Engineering a minibinder against a ribonuclease P protein

The surface covered by this binder lay on the ribonuclease P protein component of Candidatus Borkfalkia. It comprised a hydrophobic patch, formed by several strands and an adjoining helix, and a polar border rich in lysine. The 71-residue minibinder set two helices against it.

Target sequence: MYTRLKKNNEFQRLFTRGKKCFSPALIILYMPSDRMRLGVCVSKKHGKSVRRNRIKRLLREAFRRECPLFPRGYSVILIPKQAEEYSLSAFEKSLHSAMTREGLLK

Starting binder sequence: QSEEEELEEQREREEEKNERYSKIMDKLFRRLMKLYNRMKAKNGDGGDEDEDELFEKFLEKFIDKLLEMIQ

Folding the sequences together gives this model.
């Protein structure tokens, strides 16, 4: 279970102080937090509004599936890299592999 | 042993790539944040909703530029 990042300063803090991890499908920023928190960032390069909203939904679902594997709270920003297709499995796999490499999962 | 050395070299190259992209990202974010802060100061007491819209536009621009630079 996670909450969404809402405030501008939460995003700013992660972009300035967070650790950064670059994976095949995702750019990931993270830092310790009192609970699991997620921000997703997209741009016009990802498509029009309907496509960007679909990408956001996929990212949130991928993160939701990985949440139980975290042993403590983290605030996380996910930025999808450009692709011709976006899939839940690609996001989930990229997130899992990156966070395992960073030593963040059980 | 040869496979182990190749894996270590690949891991080192990935780490160097991550460091390079992190520096690019940090530098870009700092540059665009200076612009955002200047625009925020020009708006004066424009209210929280104007500031939120300005920040969202800033993030969109930042992400666009970032994706161009790290492809």
């Amino acid at each position: 279970m996670y909450t969404r990042l809402k405030k501008n300063n939460e995003f700013q803090r992660l972009f300035t102080r967070g650790k950064k991890c670059f994976s095949p499908a995702l750019i990931i920023l993270y830092m310790p937090s009192d609970r699991m928190r997620l921000g997703v960032c997209v741009s016009k390069k990802h498509g029009k509004s309907v496509r960007r909203n679909r990408i956001k939904r996929l990212l949130r679902e991928a993160f939701r599936r990985e949440c139980p594997l975290f042993p403590r709270g983290y605030s996380v920003i996910l930025i999808p890299k450009q692709a011709e297709e976006y899939s839940l499995s690609a996001f989930e796999k990229s997130l899992h592999s990156a966070m395992t490499r960073e030593g963040l999962l059980k | 042993q040869s496979e182990e050395e190749e894996l270590e070299e690949q891991r080192e190259r990935e780490e160097e790539k991550n460091e390079r992209y992190s520096k690019i990202m940090d530098k870009l974010f700092r540059r665009l944040m200076k612009l955002y802060n200047r625009m925020k100061a020009k708006n004066g007491d424009g209210g929280d909703e104007d500031e939120d819209e300005l920040f969202e536009k800033f993030l969109e621009k930042f992400i666009d530029k970032l994706l161009e630079m790290i492809q």

In the binder's first helix, Asn18 and Tyr21 rested on target Phe22, Met25 and Phe29 met target Phe15, and Asp26 paired with target Lys20. In the second, Phe55, Leu59 and Phe62 covered the target helix bearing Phe11 and Phe15, while Ile63 lay against target Cys41, Ser43 and Ile79. Binder Glu60, Asp64 and Glu68 faced the target segment from Ser43 to Lys45.

All structures and outcomes here came from computational prediction, not from experiment. Mutations refer to the binder, and each variant was compared with its parent, the best design up to that point.

1. The variant carrying Asp52Gln, Leu59Ile, Leu66Ala and Ile70Trp ranked far lower than the parent. Position 52 lost its hydrogen bond to target Asn8, position 59 left target Phe11, and neither Ala66 nor Trp70 retained target Ile27. These scattered losses may have added up.

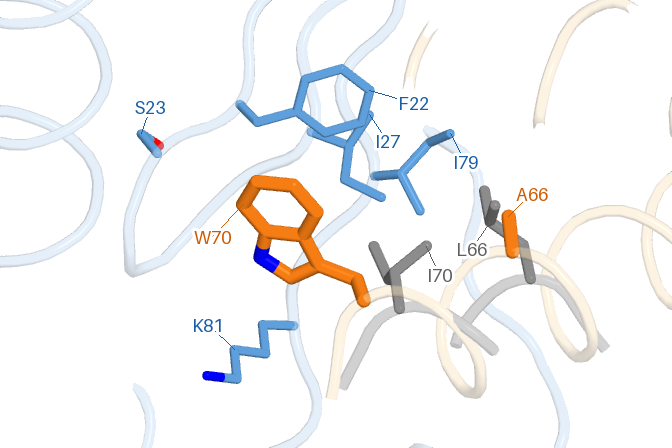
Ile70Trp and Leu66Ala near target Phe22, Ile27 and Lys81, with old side chains in gray, new ones in orange and target residues in blue. Each close-up shows one of several predicted models, with close polar atoms joined by dashes; the discussion ignores those that don't recur across predictions.

2. Ser22Phe, Phe55Tyr, Glu60Asp and Phe62Gly were predicted to weaken binding greatly. The variant could not be placed reliably, so its contacts were unknown. Glycine removed a ring that had met target Phe15 and tends to destabilize helices, making it a plausible contributor.

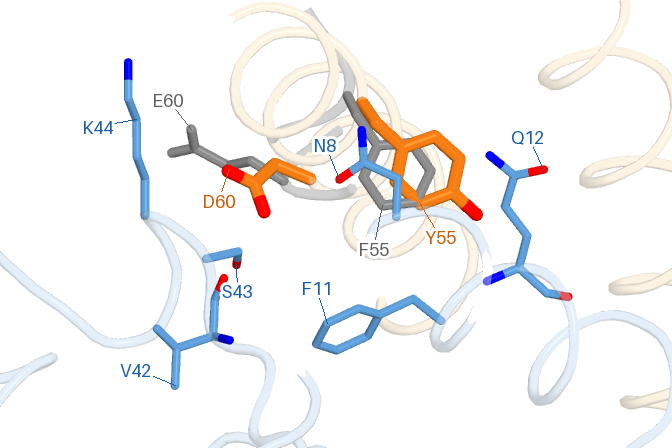
Phe55Tyr and Glu60Asp, superimposed on the parent's pose, with target Phe11, Gln12, Ser43 and Lys44.

3. Combining Asp26Leu, Ile63Tyr, Leu66Phe and Leu67Asp was predicted to be strongly deleterious. No dependable complex emerged. Leucine could not preserve the salt bridge to target Lys20, and two aliphatic residues facing the target's strands had become bulkier, but the individual effects could not be separated.

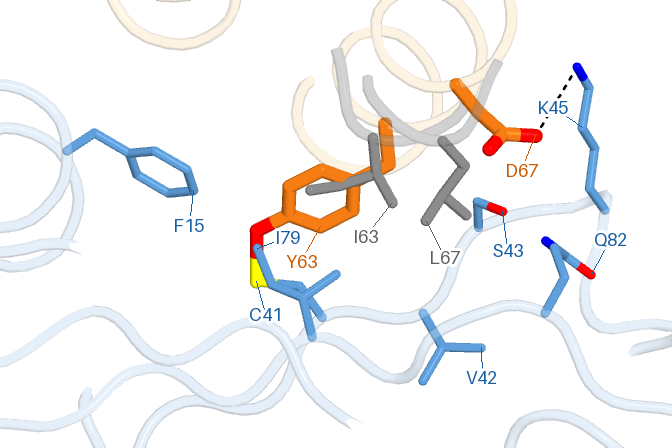
Ile63Tyr and Leu67Asp with target Cys41, Ser43, Lys45 and Ile79.

4. With Tyr21Phe, Phe29His, Phe55Tyr and Leu67Gln, the design ranked much lower. Binder Gln67 traded target Lys45 for His46 and a hydrogen bond to the Pro80 backbone, while binder His29 kept target Phe15 but lost Thr16. A more polar ring beside Phe15 may have cost more than the new hydrogen bond returned.

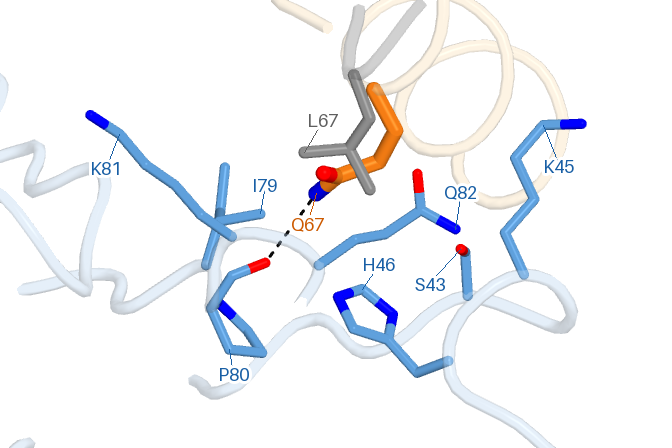
Leu67Gln with target Lys45, His46 and Pro80.

5. Tyr21Thr and Ile63Trp were predicted to diminish binding sharply. The tryptophan reached target Phe15 and Ile77 but left Ser43, and binder Met25, Glu60 and Asp64 each gave up some packing. The large indole may have displaced its neighbors, while Thr21, though still touching target Phe22, offered it less surface.

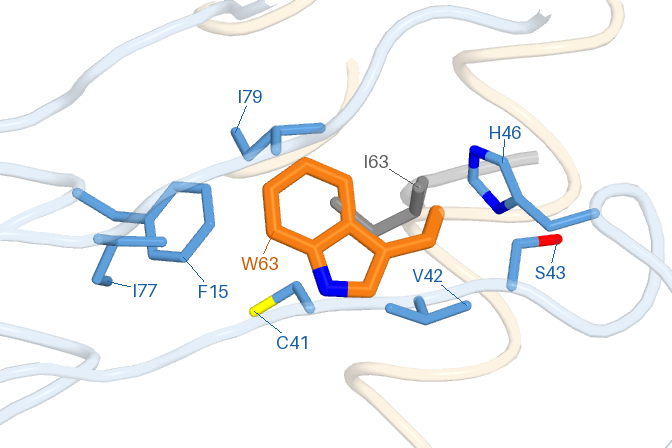
Ile63Trp among target Phe15, Cys41, Ile77 and Ile79.

6. The set Asn18Ile, Phe29Trp, Phe62Ile and Glu68Tyr ranked far below the parent. Its position on the target was uncertain. Both phenylalanines that had met target Phe15 were replaced, as was the acid paired with target Lys45, so shape and charge may both have suffered.

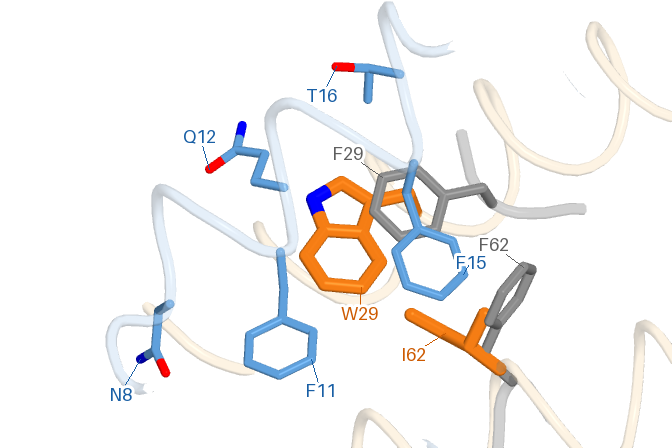
Phe29Trp and Phe62Ile with target Phe11, Phe15 and Thr16.

7. Phe55Ile, Phe62Met, Glu68Leu and Ile70Leu were predicted to be highly deleterious, and no trustworthy arrangement was found. In the parent, Phe55 had spanned target Asn8, Phe11 and Gln12. All the replacements were nonpolar, suggesting that hydrophobicity alone could not stand in for the original shapes and charge.

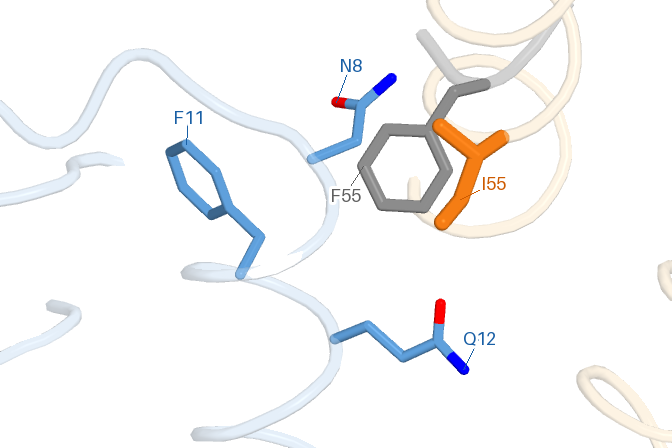
Phe55Ile with target Asn8, Phe11 and Gln12.

8. Introducing Glu51Ser, Leu59Phe, Ile63Ser and Leu66Lys was predicted to weaken binding severely. The binding geometry was unresolved. Binder Ile63 and Leu66 had covered target Ile79 and Ile27, respectively, and a small hydroxyl group and a charged amine probably suited those nonpolar partners poorly.

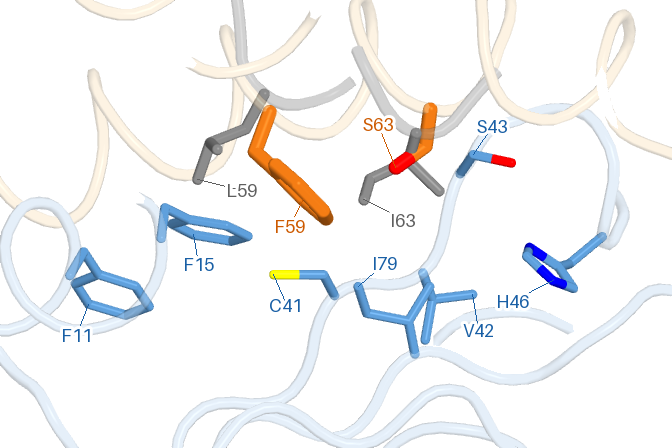
Leu59Phe and Ile63Ser with target Phe11, Phe15, Cys41 and Ile79.

9. Met33Glu, Glu51Ala, Ile63Val and Glu68Asp were predicted to be roughly neutral, and the parent was retained. Binder Glu33 replaced packing on target Gln12 with a hydrogen bond, Val63 still met target Ile79, and Asp68 preserved the salt bridge to target Lys45. Binder Asp64 lost its hydrogen bond to target Ser43, but enough of the original chemistry apparently survived.

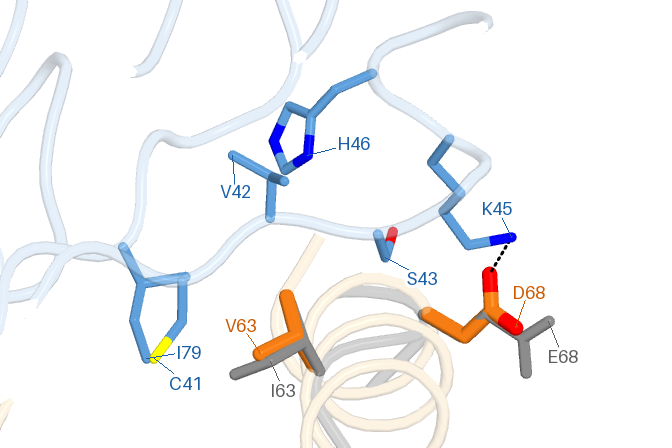
Ile63Val and Glu68Asp with target Val42, Ser43, Lys45 and Ile79.

10. A variant with Tyr21Arg, Phe62Leu, Leu67Pro and Ile70Val ranked far lower. Binder Arg21 and Leu62 kept their aromatic partners, but Pro67 made no persistent contact and Val70 only grazed target Ile27. Proline lacks the amide hydrogen needed within a helix and may have distorted the end of the second one.

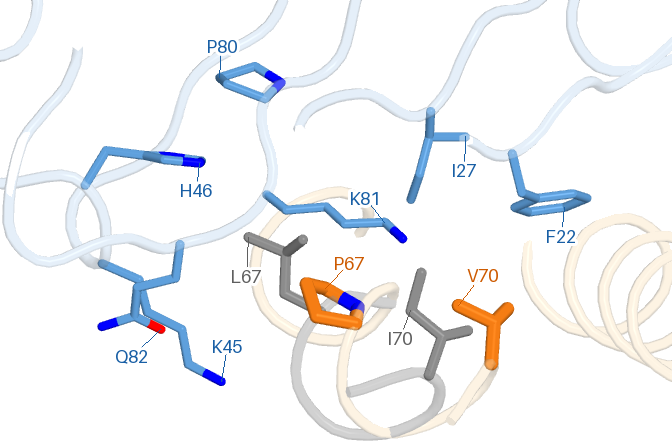
Leu67Pro and Ile70Val with target Phe22, Ile27 and Lys45.

11. Asn18Leu and Tyr21Glu were predicted to diminish binding. Both new side chains still touched target Phe22, yet binder Leu66 and Ile70 came away from target Ile27, and Ile70 also left Phe22. Changes in the first helix thus seemed to loosen packing at the far end of the chain.

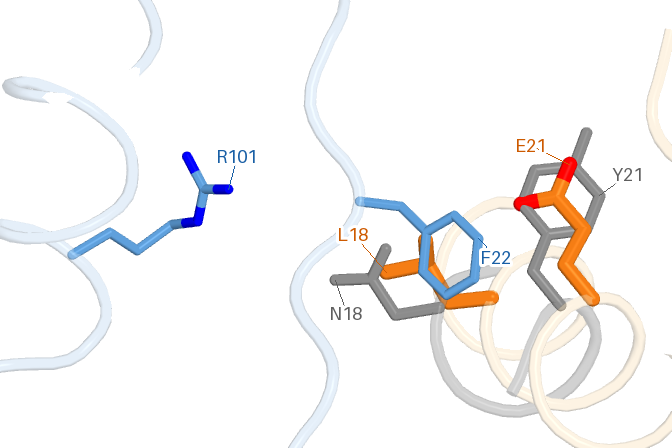
Asn18Leu and Tyr21Glu with target Phe22 and Arg101.

12. Together, Tyr21Phe, Asp52Ser, Phe55Met and Glu60Leu ranked much lower than the parent. The first two preserved their contacts. Binder Met55, however, lost target Phe11, and Leu60 left target Ser43 and Lys44, merely brushing Val42. Losing an aromatic contact and an acid beside a lysine offered a plausible explanation.

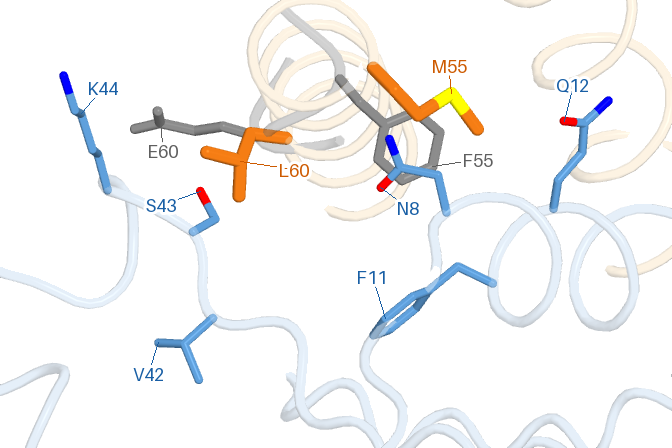
Phe55Met and Glu60Leu with target Phe11, Val42, Ser43 and Lys44.

13. Ser22Glu, Met33Tyr, Phe55His and Phe62Asp were predicted to be severely deleterious. The model gave no reliable placement. Aspartate at position 62 would have put a charge against target Phe15, where shedding its surrounding water was likely to be costly.

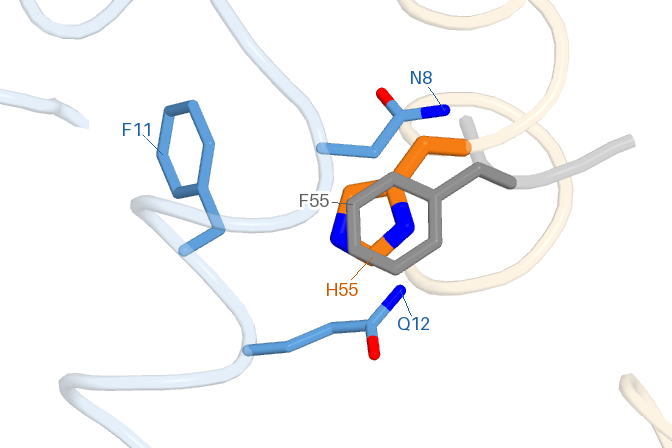
Phe55His, overlaid on the parent's pose, with target Asn8, Phe11 and Gln12.

14. The pair Asp26Asn and Ile70Val ranked about level with the parent and was not adopted. A hydrogen bond replaced the salt bridge to target Lys20, and binder Val70 kept target Phe22 while losing Ile27. The charge at position 26 therefore appeared dispensable, and Ile70Val alone seemed unlikely to explain variant 10.

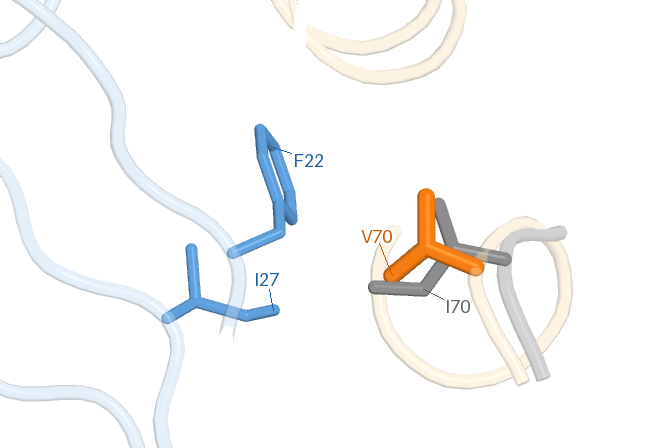
Ile70Val with target Phe22 and Ile27.

15. Tyr21Glu, Ser22Glu, Met25Tyr and Ile63Tyr left predicted binding essentially unchanged, so the parent stayed. The glutamates formed salt bridges to target Lys81 and Lys20, respectively, and Tyr25 hydrogen-bonded to the backbone of target Phe15. Lost packing by binder Met33 and Glu60 may have offset these gains. Tyr21Glu and Ile63Tyr had each appeared in lower-ranking variants, yet were accommodated in this combination.

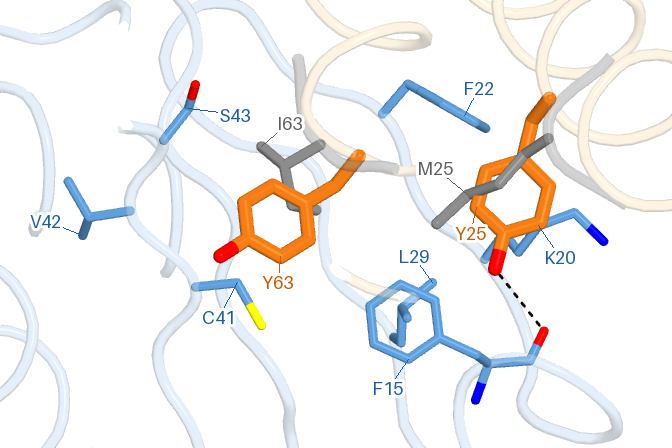
Met25Tyr and Ile63Tyr with target Phe15, Lys20, Phe22 and Cys41.

16. Asp64Ser and Leu66Ala were predicted to strengthen binding, and this variant became the parent. Binder Ser64 stayed against target Lys45 but lacked the hydrogen bond to Ser43, which binder Glu60 now supplied. Ala66 no longer reached target Ile27. Meanwhile, binder Ile63 gained target Phe15, and Met25 shifted from target Phe15 and Leu29 to Phe22. The smaller side chains may have let the helices settle differently, although the contacts did not clearly explain the gain. Leu66Ala had also occurred in variant 1, so it was no guarantee of improvement.

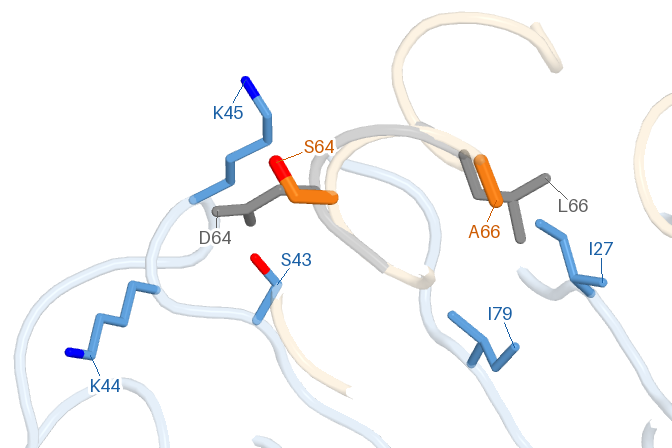
Asp64Ser and Leu66Ala with target Ile27, Ser43 and Lys45.

17. On the new parent, Phe29Trp, Leu59Asn, Phe62Val and Gln71Tyr were predicted to weaken binding drastically. The complex was too uncertain to interpret. Binder Phe29, Leu59 and Phe62 had all converged on target Phe15, and altering their size or polarity together probably disrupted that cluster.

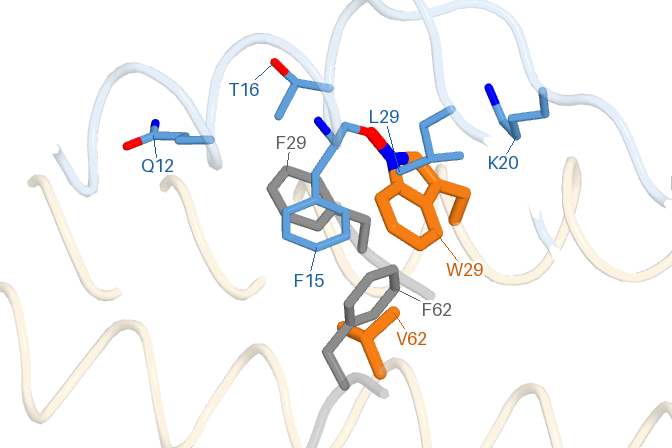
Phe29Trp and Phe62Val with target Gln12, Phe15 and Leu29.

18. With Glu60Lys and Leu67Ala, the design ranked far lower. Binder Glu60 had hydrogen-bonded to target Ser43 and the Lys44 backbone, whereas Lys60 found no lasting partner. Position 67 touched the target only lightly before and after, and binder Phe55 lost target Phe11. Charge reversal beside the target's lysines seemed the likelier cause, though it was not tested alone.

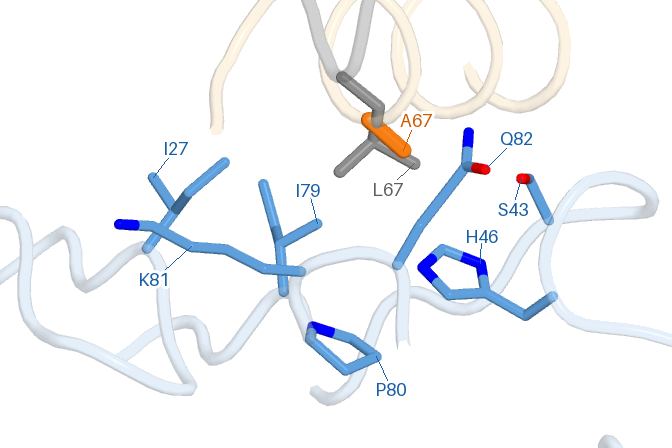
Leu67Ala with target His46, Pro80 and Gln82.

19. Asn18Gln, Ser22Thr, Met25Phe and Asn37Gln were predicted to boost binding and were carried forward. Binder Phe25 kept the methionine's contacts with target Lys20, Phe22 and Ile27 and added Phe15, Leu29 and Ile79. Binder Gln18 gained a hydrogen bond to the backbone of target Phe22, Thr22 retained only target Lys20, and position 37 still made no stable contact. Fuller coverage of the hydrophobic patch and the new hydrogen bond were both plausible contributors.

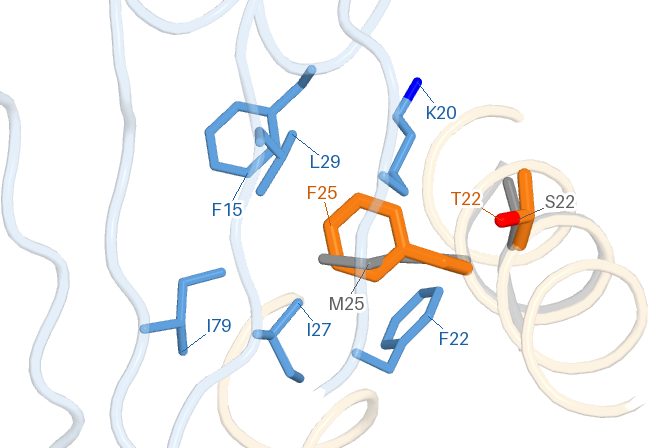
Met25Phe and Ser22Thr with target Phe15, Lys20, Phe22, Ile27, Leu29 and Ile79.

Variant 19 was the best design overall and ranked higher than the starting binder. It carried Asn18Gln, Ser22Thr, Met25Phe, Asn37Gln, Asp64Ser and Leu66Ala. Its interface was predicted with confidence and also included a salt bridge from binder Glu14 to target Arg101.

Final binder sequence: QSEEEELEEQREREEEKQERYTKIFDKLFRRLMKLYQRMKAKNGDGGDEDEDELFEKFLEKFISKALEMIQ

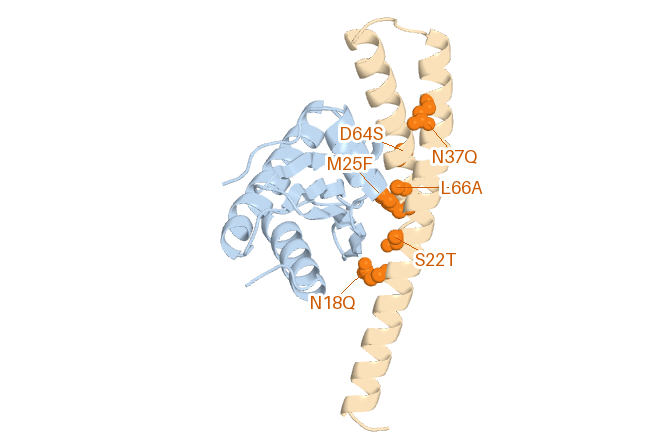
The whole final complex, with the target in pale blue, the binder in pale orange and side chains that differ from the start as orange spheres.

For this target, the predictions favored a closely fitted hydrophobic center. Phenylalanines at binder positions 25, 29 and 62, with Leu59 and Ile63, surrounded target Phe15, and Phe25 extended across the neighboring strands. Binder Phe55 covered target Phe11, while Gln18, Tyr21 and Ile70 gathered around target Phe22. Every variant that changed position 29, 55, 59 or 62 ranked far lower, although each carried other mutations too. Position 63 accepted valine or tyrosine in particular combinations.

At the border, the predictions favored acidic or hydrogen-bonding partners: glutamate at binder position 60 for target Ser43 and Lys44, an acid at 68 for target Lys45, and aspartate or asparagine at 26 for target Lys20. Small residues at 64 and 66 were favored as a pair. The results argued against putting polar or charged groups in the hydrophobic center, removing or reversing the charge at 60, replacing Leu67, or introducing glycine or proline into the second helix.